Interviewer: The target is RsmD, a bacterial 16S rRNA methyltransferase, with this sequence: MRVIAGTYGGRTLKAPPGANTRPTSDRVRESLFSILGDRIDEARVLDLFAGSGALGLEALSRGATDVTFVDDNRGAITAIKGNLAALKATAQVRQTDALKFLHAASAGGAQYDLVFLDPPYRLAERLAPPLSEALPAVLAPGAVAVAESDRRAPLALDLPLKDERRYGDTLIRIYGP

The starting design is a 63-residue minibinder: MTEEQRAYQEMLEGRRESAQRSLRIARRKVAKSPGDEEKRKRLALIEEVLELYERLLAELAAQ

A model of the two together, with the target as the first chain:
Amino acid sequence: MRVIAGTYGGRTLKAPPGANTRPTSDRVRESLFSILGDRIDEARVLDLFAGSGALGLEALSRGATDVTFVDDNRGAITAIKGNLAALKATAQVRQTDALKFLHAASAGGAQYDLVFLDPPYRLAERLAPPLSEALPAVLAPGAVAVAESDRRAPLALDLPLKDERRYGDTLIRIYGP
Amino acid sequence: MTEEQRAYQEMLEGRRESAQRSLRIARRKVAKSPGDEEKRKRLALIEEVLELYERLLAELAAQ
């Protein structure tokens, strides 16, 4: 797995054991970031359920100003920090529950231009209602939330659906506020 | 001011800061691409949202 384009294009990323059971392919990331286009420029990005941090790191490489990585798994946090160190890049890394993070961010008035959502596939159905409730408060004007899921267990948010793409068993949905 | 009012004020101040940053960035993007309708629509939305937060903060201060 690697960063595809931008400042860190071509750099290899490491994933820790057990932290990431099905990483997004380079092809899917390339297609997704083509769709996102110049929305990335100077964006505030939240990588919720970050895993190795591949999505947030790609955004950072392509010109995002701030990236916050959130994952409750210690192995994921270690991988994200290791990848940042190897790239000599700076970002916020938070080991906490995703919903707890969203509630705290909302209470402080923090907002994001781009939110990535790649929860464990077995939890997607259970997480969809509370994510749908929490996300609007942290979405800046014109922001999008990008949900990655297995097509057999999609992450179906109760938010305006702007785009949907399918790449084999991977389903990408882009929601607006 | 109650604890609830203070928490609400802090949240609104955070959102105003966020919208102000969005405004600066959106203005630069429109200046670089003056014919881009989507960027102009986003700029207008940000202006409207910022005006809302400023109004809500002013209403809170009047209490």

How does it sit?

Designer: Every structure and effect here is computed, with no experimental confirmation. On the binder's first helix, Met11 and Arg15 lie against target Ala107 and Gly109, Ser18 and Ser22 hydrogen-bond to target Arg44, and Arg21 pairs with target Asp66. Further along, Ile25, Arg28 and Lys29 meet target Asp41 and Glu42. On its second helix, Lys39 and Arg42 form salt bridges with target Asp38 and Asp113, while Leu45, Ile46 and Val49 gather around target Pro141. Each trial alters the parent, meaning the best design so far.

Interviewer: Is predicted binding worse or better with arginine 21 to lysine and isoleucine 25 to glutamate?

Designer: Far worse. The binder shifts pose, losing Arg21's salt bridge to target Asp66 and Ile25's contact with target Glu42. Neither replacement finds a lasting partner. Glutamate may be repelled by that acidic patch, though either substitution could be responsible.

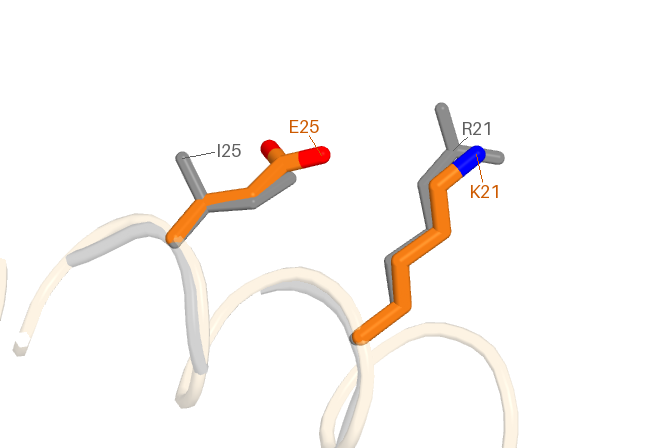
Arginine 21 to lysine and isoleucine 25 to glutamate, with the old binder overlaid on the new pose, old side chains gray, new ones orange, and no target residue (blue in close-ups) near enough to draw. Throughout, dashed lines are the polar contacts of just the one model drawn; a bond that most other predictions lack is treated as absent in the text.

Interviewer: How does serine 18 to glutamine, with isoleucine 46 to valine, look for binding?

Designer: Poor; predicted binding deteriorates sharply, and no reliable arrangement emerges. Glutamine may be too long to reproduce serine's hydrogen bonding to target Arg44, while valine offers target Pro141 less surface than isoleucine does.

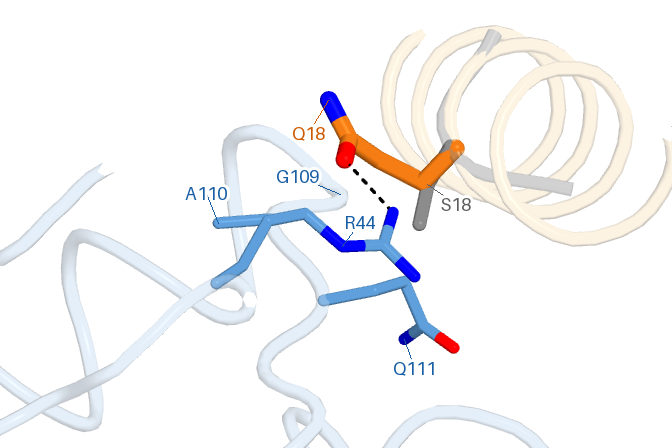
Serine 18 to glutamine, with target Arg44, Gly109, Ala110 and Gln111.

Interviewer: Might arginine 42 to methionine, with leucine 45 to phenylalanine, be expected to bind more poorly?

Designer: No; it should bind better, and it becomes the parent. Arg42 has a salt bridge to target Asp113, but also sits near the like charge of target Arg39. Methionine gives up both and rests against target Pro141 and Gly142, while phenylalanine keeps leucine's contact with that proline. Binder Arg15 and Ser18 gain target Gln111, although Lys29 leaves target Asp41. Nonpolar contact plausibly suits this loop.

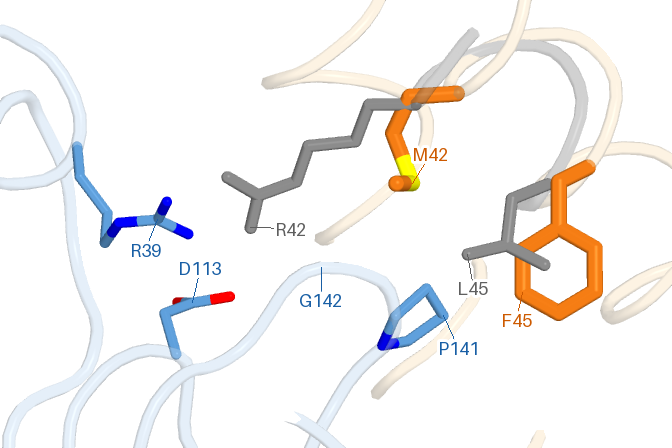
Arginine 42 to methionine and leucine 45 to phenylalanine, with target Arg39, Asp113, Pro141 and Gly142.

Interviewer: Which direction does binding move with methionine 42 to leucine and phenylalanine 45 to arginine?

Designer: Upward in the prediction, so both carry forward into a new parent. Leucine covers target Pro141 and Gly142 as methionine does, whereas arginine only grazes them. Binder Lys29 regains target Asp41, and Ser18 loses its hydrogen bond to target Gln111. Close contact from position 45 seems dispensable, but neither substitution can take sole credit.

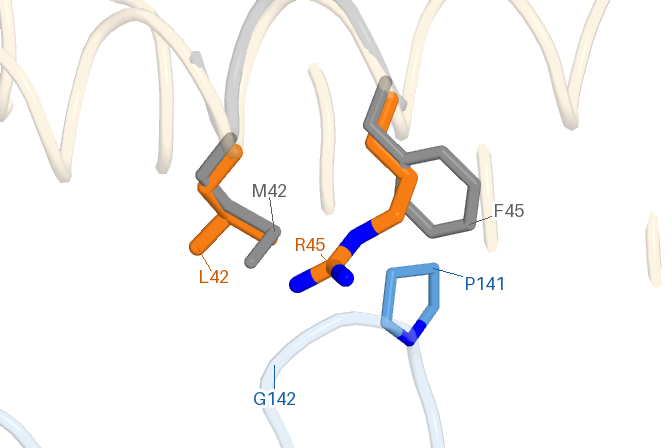
Methionine 42 to leucine and phenylalanine 45 to arginine, with target Pro141 and Gly142.

Interviewer: Is computed binding worse or better with serine 22 to threonine and tyrosine 53 to serine?

Designer: Far worse, and the contacts don't explain it. Threonine keeps the hydrogen bond to target Arg44, and neither residue at 53 consistently touches the target. Perhaps the added methyl crowds the interface, or tyrosine supports the binder's own fold.

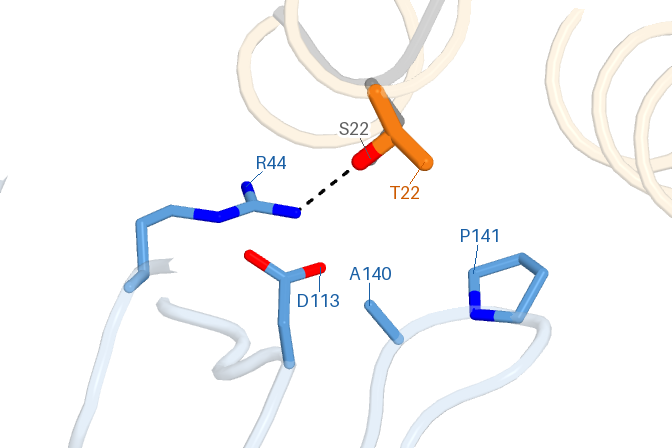
Serine 22 to threonine, with target Arg44, Asp113, Ala140 and Pro141.

Interviewer: How does serine 22 to glycine, with leucine 42 to valine, look?

Designer: Unfavorable; predicted binding declines. Glycine has no hydroxyl to offer target Arg44, and the shorter valine reaches target Gly142 but not Pro141. Binder Arg45 settles against that proline, apparently without compensating, and Arg21 loses a hydrogen bond that the parent makes to target Thr65.

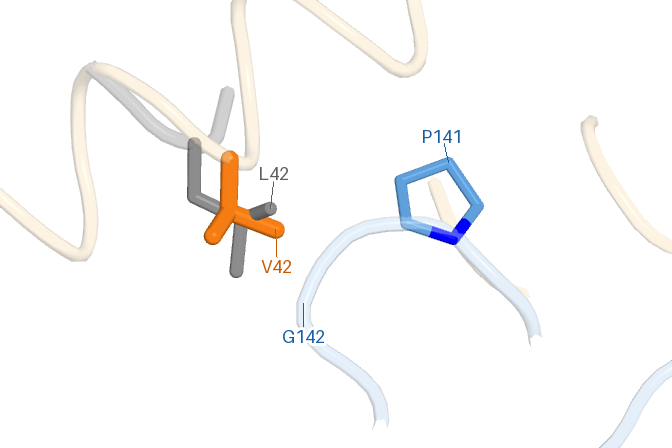
Leucine 42 to valine, with target Pro141 and Gly142.

Interviewer: Might leucine 42 to isoleucine, with arginine 45 to phenylalanine, be expected to bind more poorly?

Designer: Yes, much poorer binding is expected. Phenylalanine restores contact with target Pro141, but isoleucine, like valine, holds only target Gly142. Since phenylalanine appears in an earlier improvement, suspicion falls on position 42, where branching next to the backbone may fit badly.

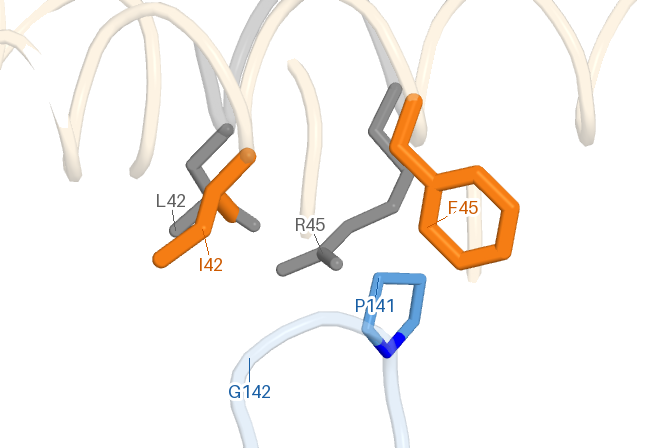
Leucine 42 to isoleucine and arginine 45 to phenylalanine, with target Pro141 and Gly142.

Interviewer: Which way does binding move with glycine 14 to leucine and lysine 39 to arginine?

Designer: Steeply downward, as modelled. Arginine preserves the salt bridge to target Asp38, and leucine presses on target Gly109, which glycine merely brushes. However, binder Met11 leaves target Ala107, and Arg15 and Ser18 lose backbone hydrogen bonds to target Gly109 and Arg44. The added bulk may prop the helix away.

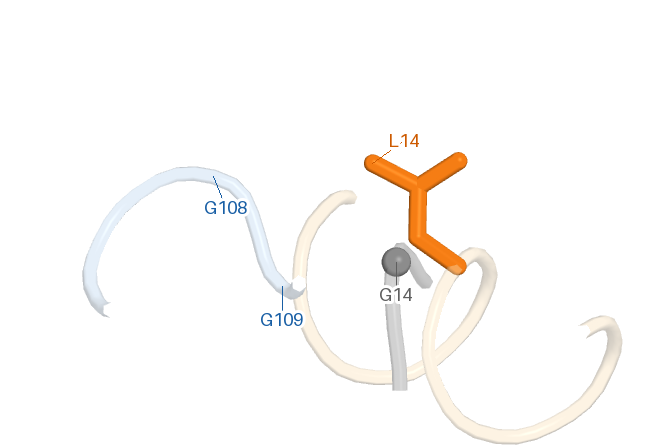
Glycine 14 to leucine, with target Gly108 and Gly109.

Interviewer: Is predicted binding worse or better with arginine 21 to phenylalanine and isoleucine 46 to lysine?

Designer: Much worse, with the binder's placement uncertain. Phenylalanine cannot supply arginine's polar bonds to target Thr65 and Asp66, and lysine brings a charge where isoleucine meets the nonpolar ring of target Pro141. Either mismatch might suffice.

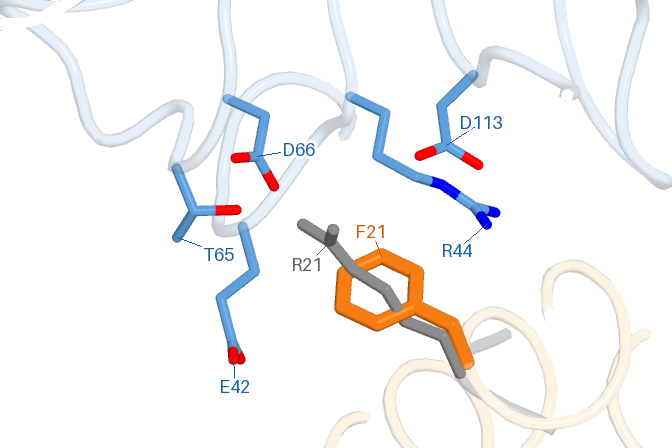
Arginine 21 to phenylalanine, overlaid on the parent's pose, with target Glu42, Arg44, Thr65, Asp66 and Asp113.

Interviewer: How does arginine 15 to glutamate, with serine 18 to tryptophan, look?

Designer: Poor; computed binding falls a long way, and no dependable pose is found. In the parent these residues hold the helix close to target Gly109, Arg44 and Gln111. Tryptophan probably needs more room than serine leaves, and the charge reversal may add to the loss.

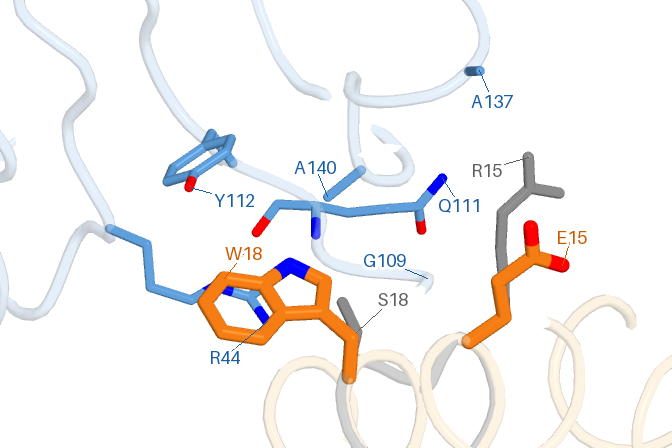
Arginine 15 to glutamate and serine 18 to tryptophan, overlaid on the parent's pose, near target Arg44, Gly109 and Gln111.

Interviewer: Might arginine 21 to lysine, with arginine 45 to serine, be expected to bind more poorly?

Designer: Yes, far more poorly, with no convincing docked position. Arg45 only skims the target, so Arg21 is the likelier cause. Lysine keeps its charge but lacks the flat, branched tip that can lie against target Arg44 while bonding to target Thr65 and Asp66.

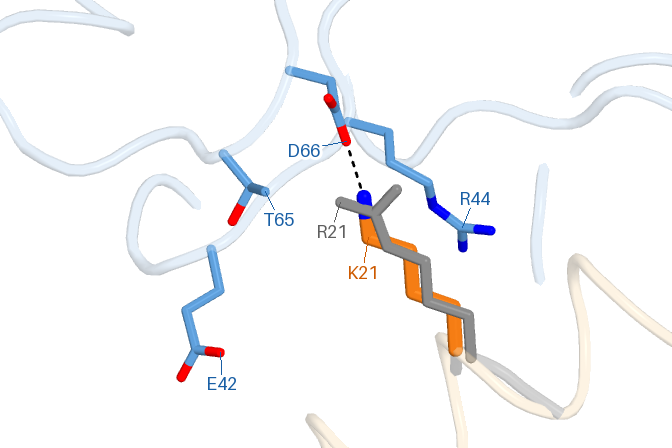
Arginine 21 to lysine, with target Glu42, Arg44, Thr65 and Asp66.

Interviewer: Which direction does binding take with arginine 15 to leucine and leucine 42 to serine?

Designer: Sharply downward in the prediction. Leu15 touches target Gly109 and Gln111, but the backbone hydrogen bond to that glycine disappears. Serine hardly reaches target Gly142 and abandons Pro141, while binder Lys29 lets go of target Asp41. Both helices appear to lose grip.

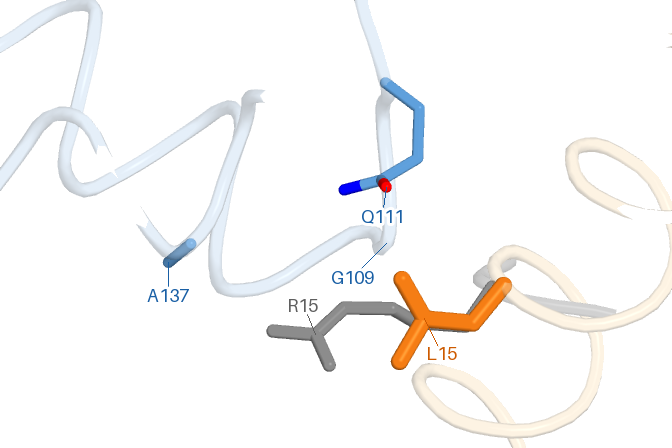
Arginine 15 to leucine, with target Gly109, Gln111 and Ala137.

Interviewer: Is modelled binding worse or better with glycine 14 to tyrosine and serine 18 to tyrosine?

Designer: Far worse, despite new contacts. Tyr14 hydrogen-bonds to target Arg44, and Tyr18 to target Asp113. But position 18 loses its hydrogen bonding to target Arg44, Met11 slides off target Ala107, and Arg15 loses its backbone-to-backbone bond with target Gly109. The rings seem to displace a close fit that small residues allow.

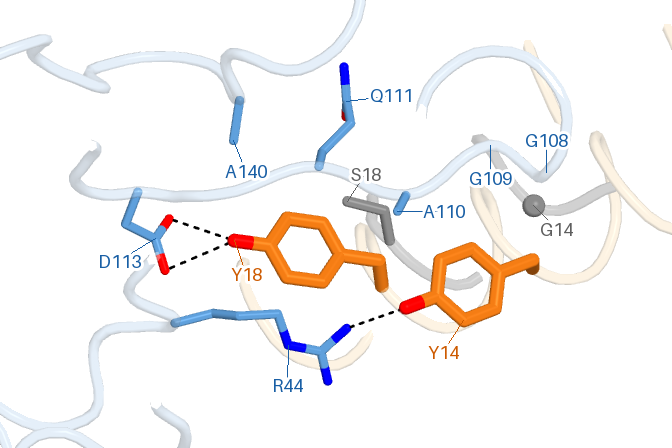
Glycine 14 to tyrosine and serine 18 to tyrosine, near target Arg44, Gly109, Gln111 and Asp113.

Interviewer: How does serine 22 to methionine, with isoleucine 46 to valine, look?

Designer: Poor; predicted binding drops heavily, and the binder has no well-defined position. Methionine replaces the hydroxyl that bonds to target Arg44 with a long nonpolar chain, and valine trims the side chain facing target Pro141. Their effects can't be separated.

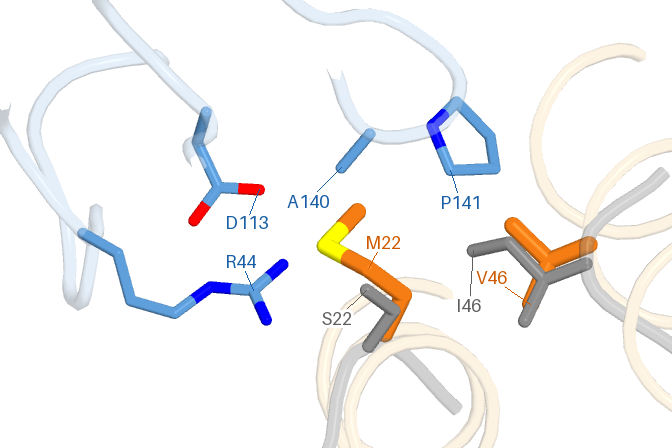
Serine 22 to methionine and isoleucine 46 to valine, with target Arg44, Asp113, Ala140 and Pro141.

Interviewer: Might glutamate 10 to valine, with leucine 42 to glutamate, be expected to bind more poorly?

Designer: Yes, much weaker binding is expected. Position 10 is peripheral either way. The new glutamate hydrogen-bonds to the backbone of target Gly142 but gives up leucine's nonpolar contact with the loop, and binder Lys29 loses target Asp41. That bond probably doesn't repay the cost of drawing a charge out of water.

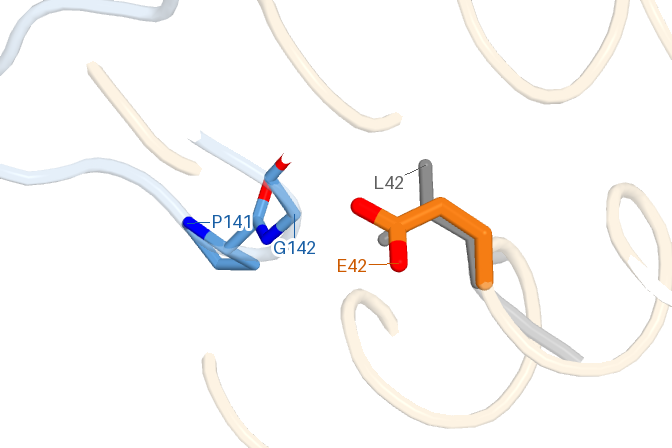
Leucine 42 to glutamate, with target Pro141 and Gly142.

Interviewer: Where does binding go with isoleucine 25 to lysine and isoleucine 46 to tyrosine?

Designer: Far downward, by prediction, with no trustworthy pose. Lysine might seem a match for target Glu42, but isoleucine's contact there is nonpolar, so shape may matter more than charge. Tyrosine could also be too large beside target Pro141.

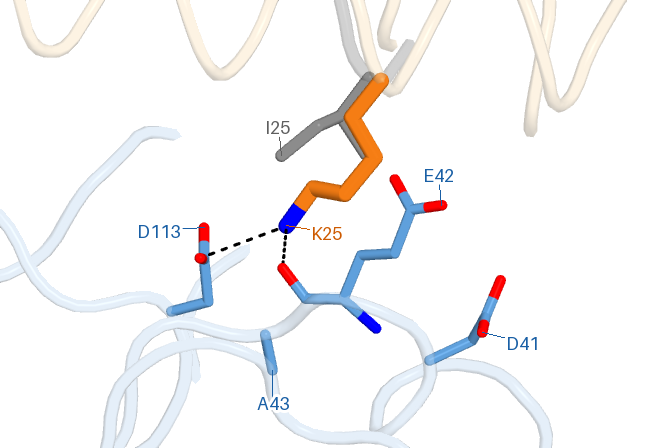
Isoleucine 25 to lysine, with target Asp41, Glu42, Ala43 and Asp113.

Interviewer: Is predicted binding worse or better with serine 18 to asparagine and valine 49 to alanine?

Designer: Much worse. Asparagine keeps the hydrogen bonding to target Arg44 and adds a bond to the backbone of target Gly109, though it no longer leans on target Gln111. Alanine scarcely reaches target Pro141, so losing valine's cover may be the greater cost.

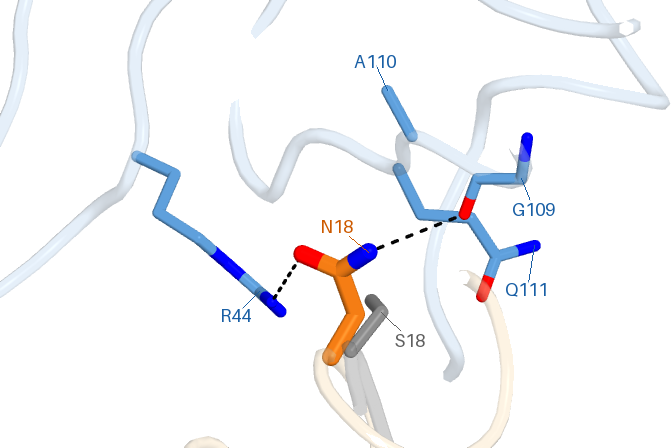
Serine 18 to asparagine, with target Arg44, Gly109, Ala110 and Gln111.

Interviewer: How does arginine 15 to histidine, with isoleucine 46 to valine, look?

Designer: Poor; computed binding deteriorates greatly. Histidine still touches target Gly109 and valine target Pro141, but the backbone bond from position 15 is gone. Binder Ser18 also trades a hydrogen bond to target Arg44 for one to target Gly109, suggesting the helix sits differently.

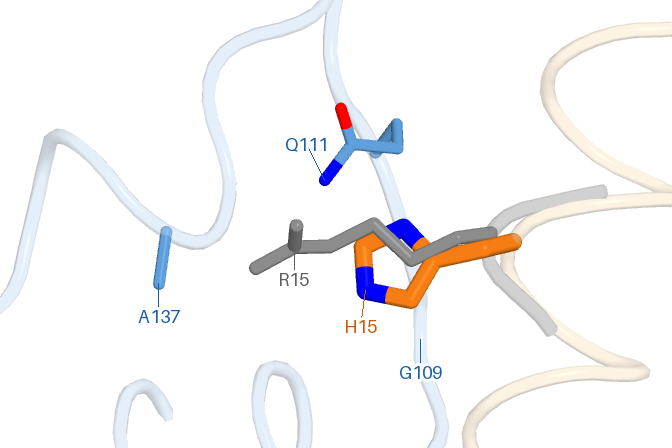
Arginine 15 to histidine, with target Gly109, Gln111 and Ala137.

Interviewer: Which design comes out best overall?

Designer: The one carrying arginine 42 to leucine and leucine 45 to arginine. It has a confidently modelled interface and is predicted to bind far better than the start. Its sequence is: MTEEQRAYQEMLEGRRESAQRSLRIARRKVAKSPGDEEKRKLLARIEEVLELYERLLAELAAQ

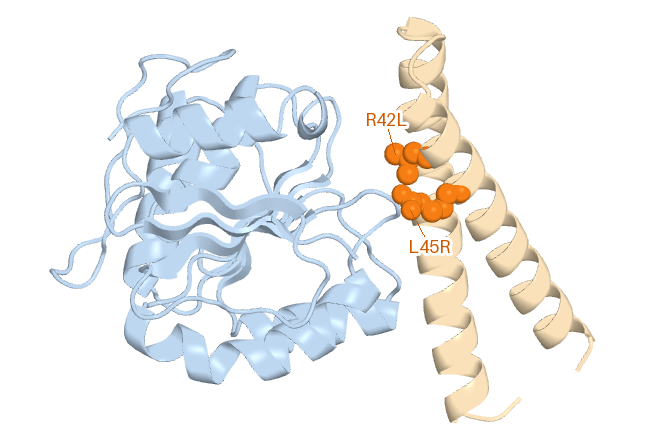
The final complex, with the target pale blue, the binder pale orange and side chains that differ from the start as orange spheres.

Interviewer: What does this target want from a binder?

Designer: Substitutions come in pairs, so individual preferences are inferences. The predictions favor nonpolar cover for the target's Pro141 loop from binder Leu42, Ile46 and Val49, with leucine or methionine at 42 reaching target Gly142 too. Position 45 need not make close contact.

On the first helix, they favor small residues, Gly14, Ser18 and Ser22, with the serines bonding to target Arg44 and Met11 and Arg15 lying close to target Ala107 and Gly109. Arg21 serves target Thr65 and Asp66, while Ile25, Arg28, Lys29 and Lys39 meet the acidic stretch of target Asp38, Asp41 and Glu42.

They argue against bulk at 14, 18 and 22, charge at 25 and 46, and short, charged or beta-branched side chains at 42. Even conservative swaps, such as lysine at 21 or valine at 46, appear only in variants predicted to bind far worse.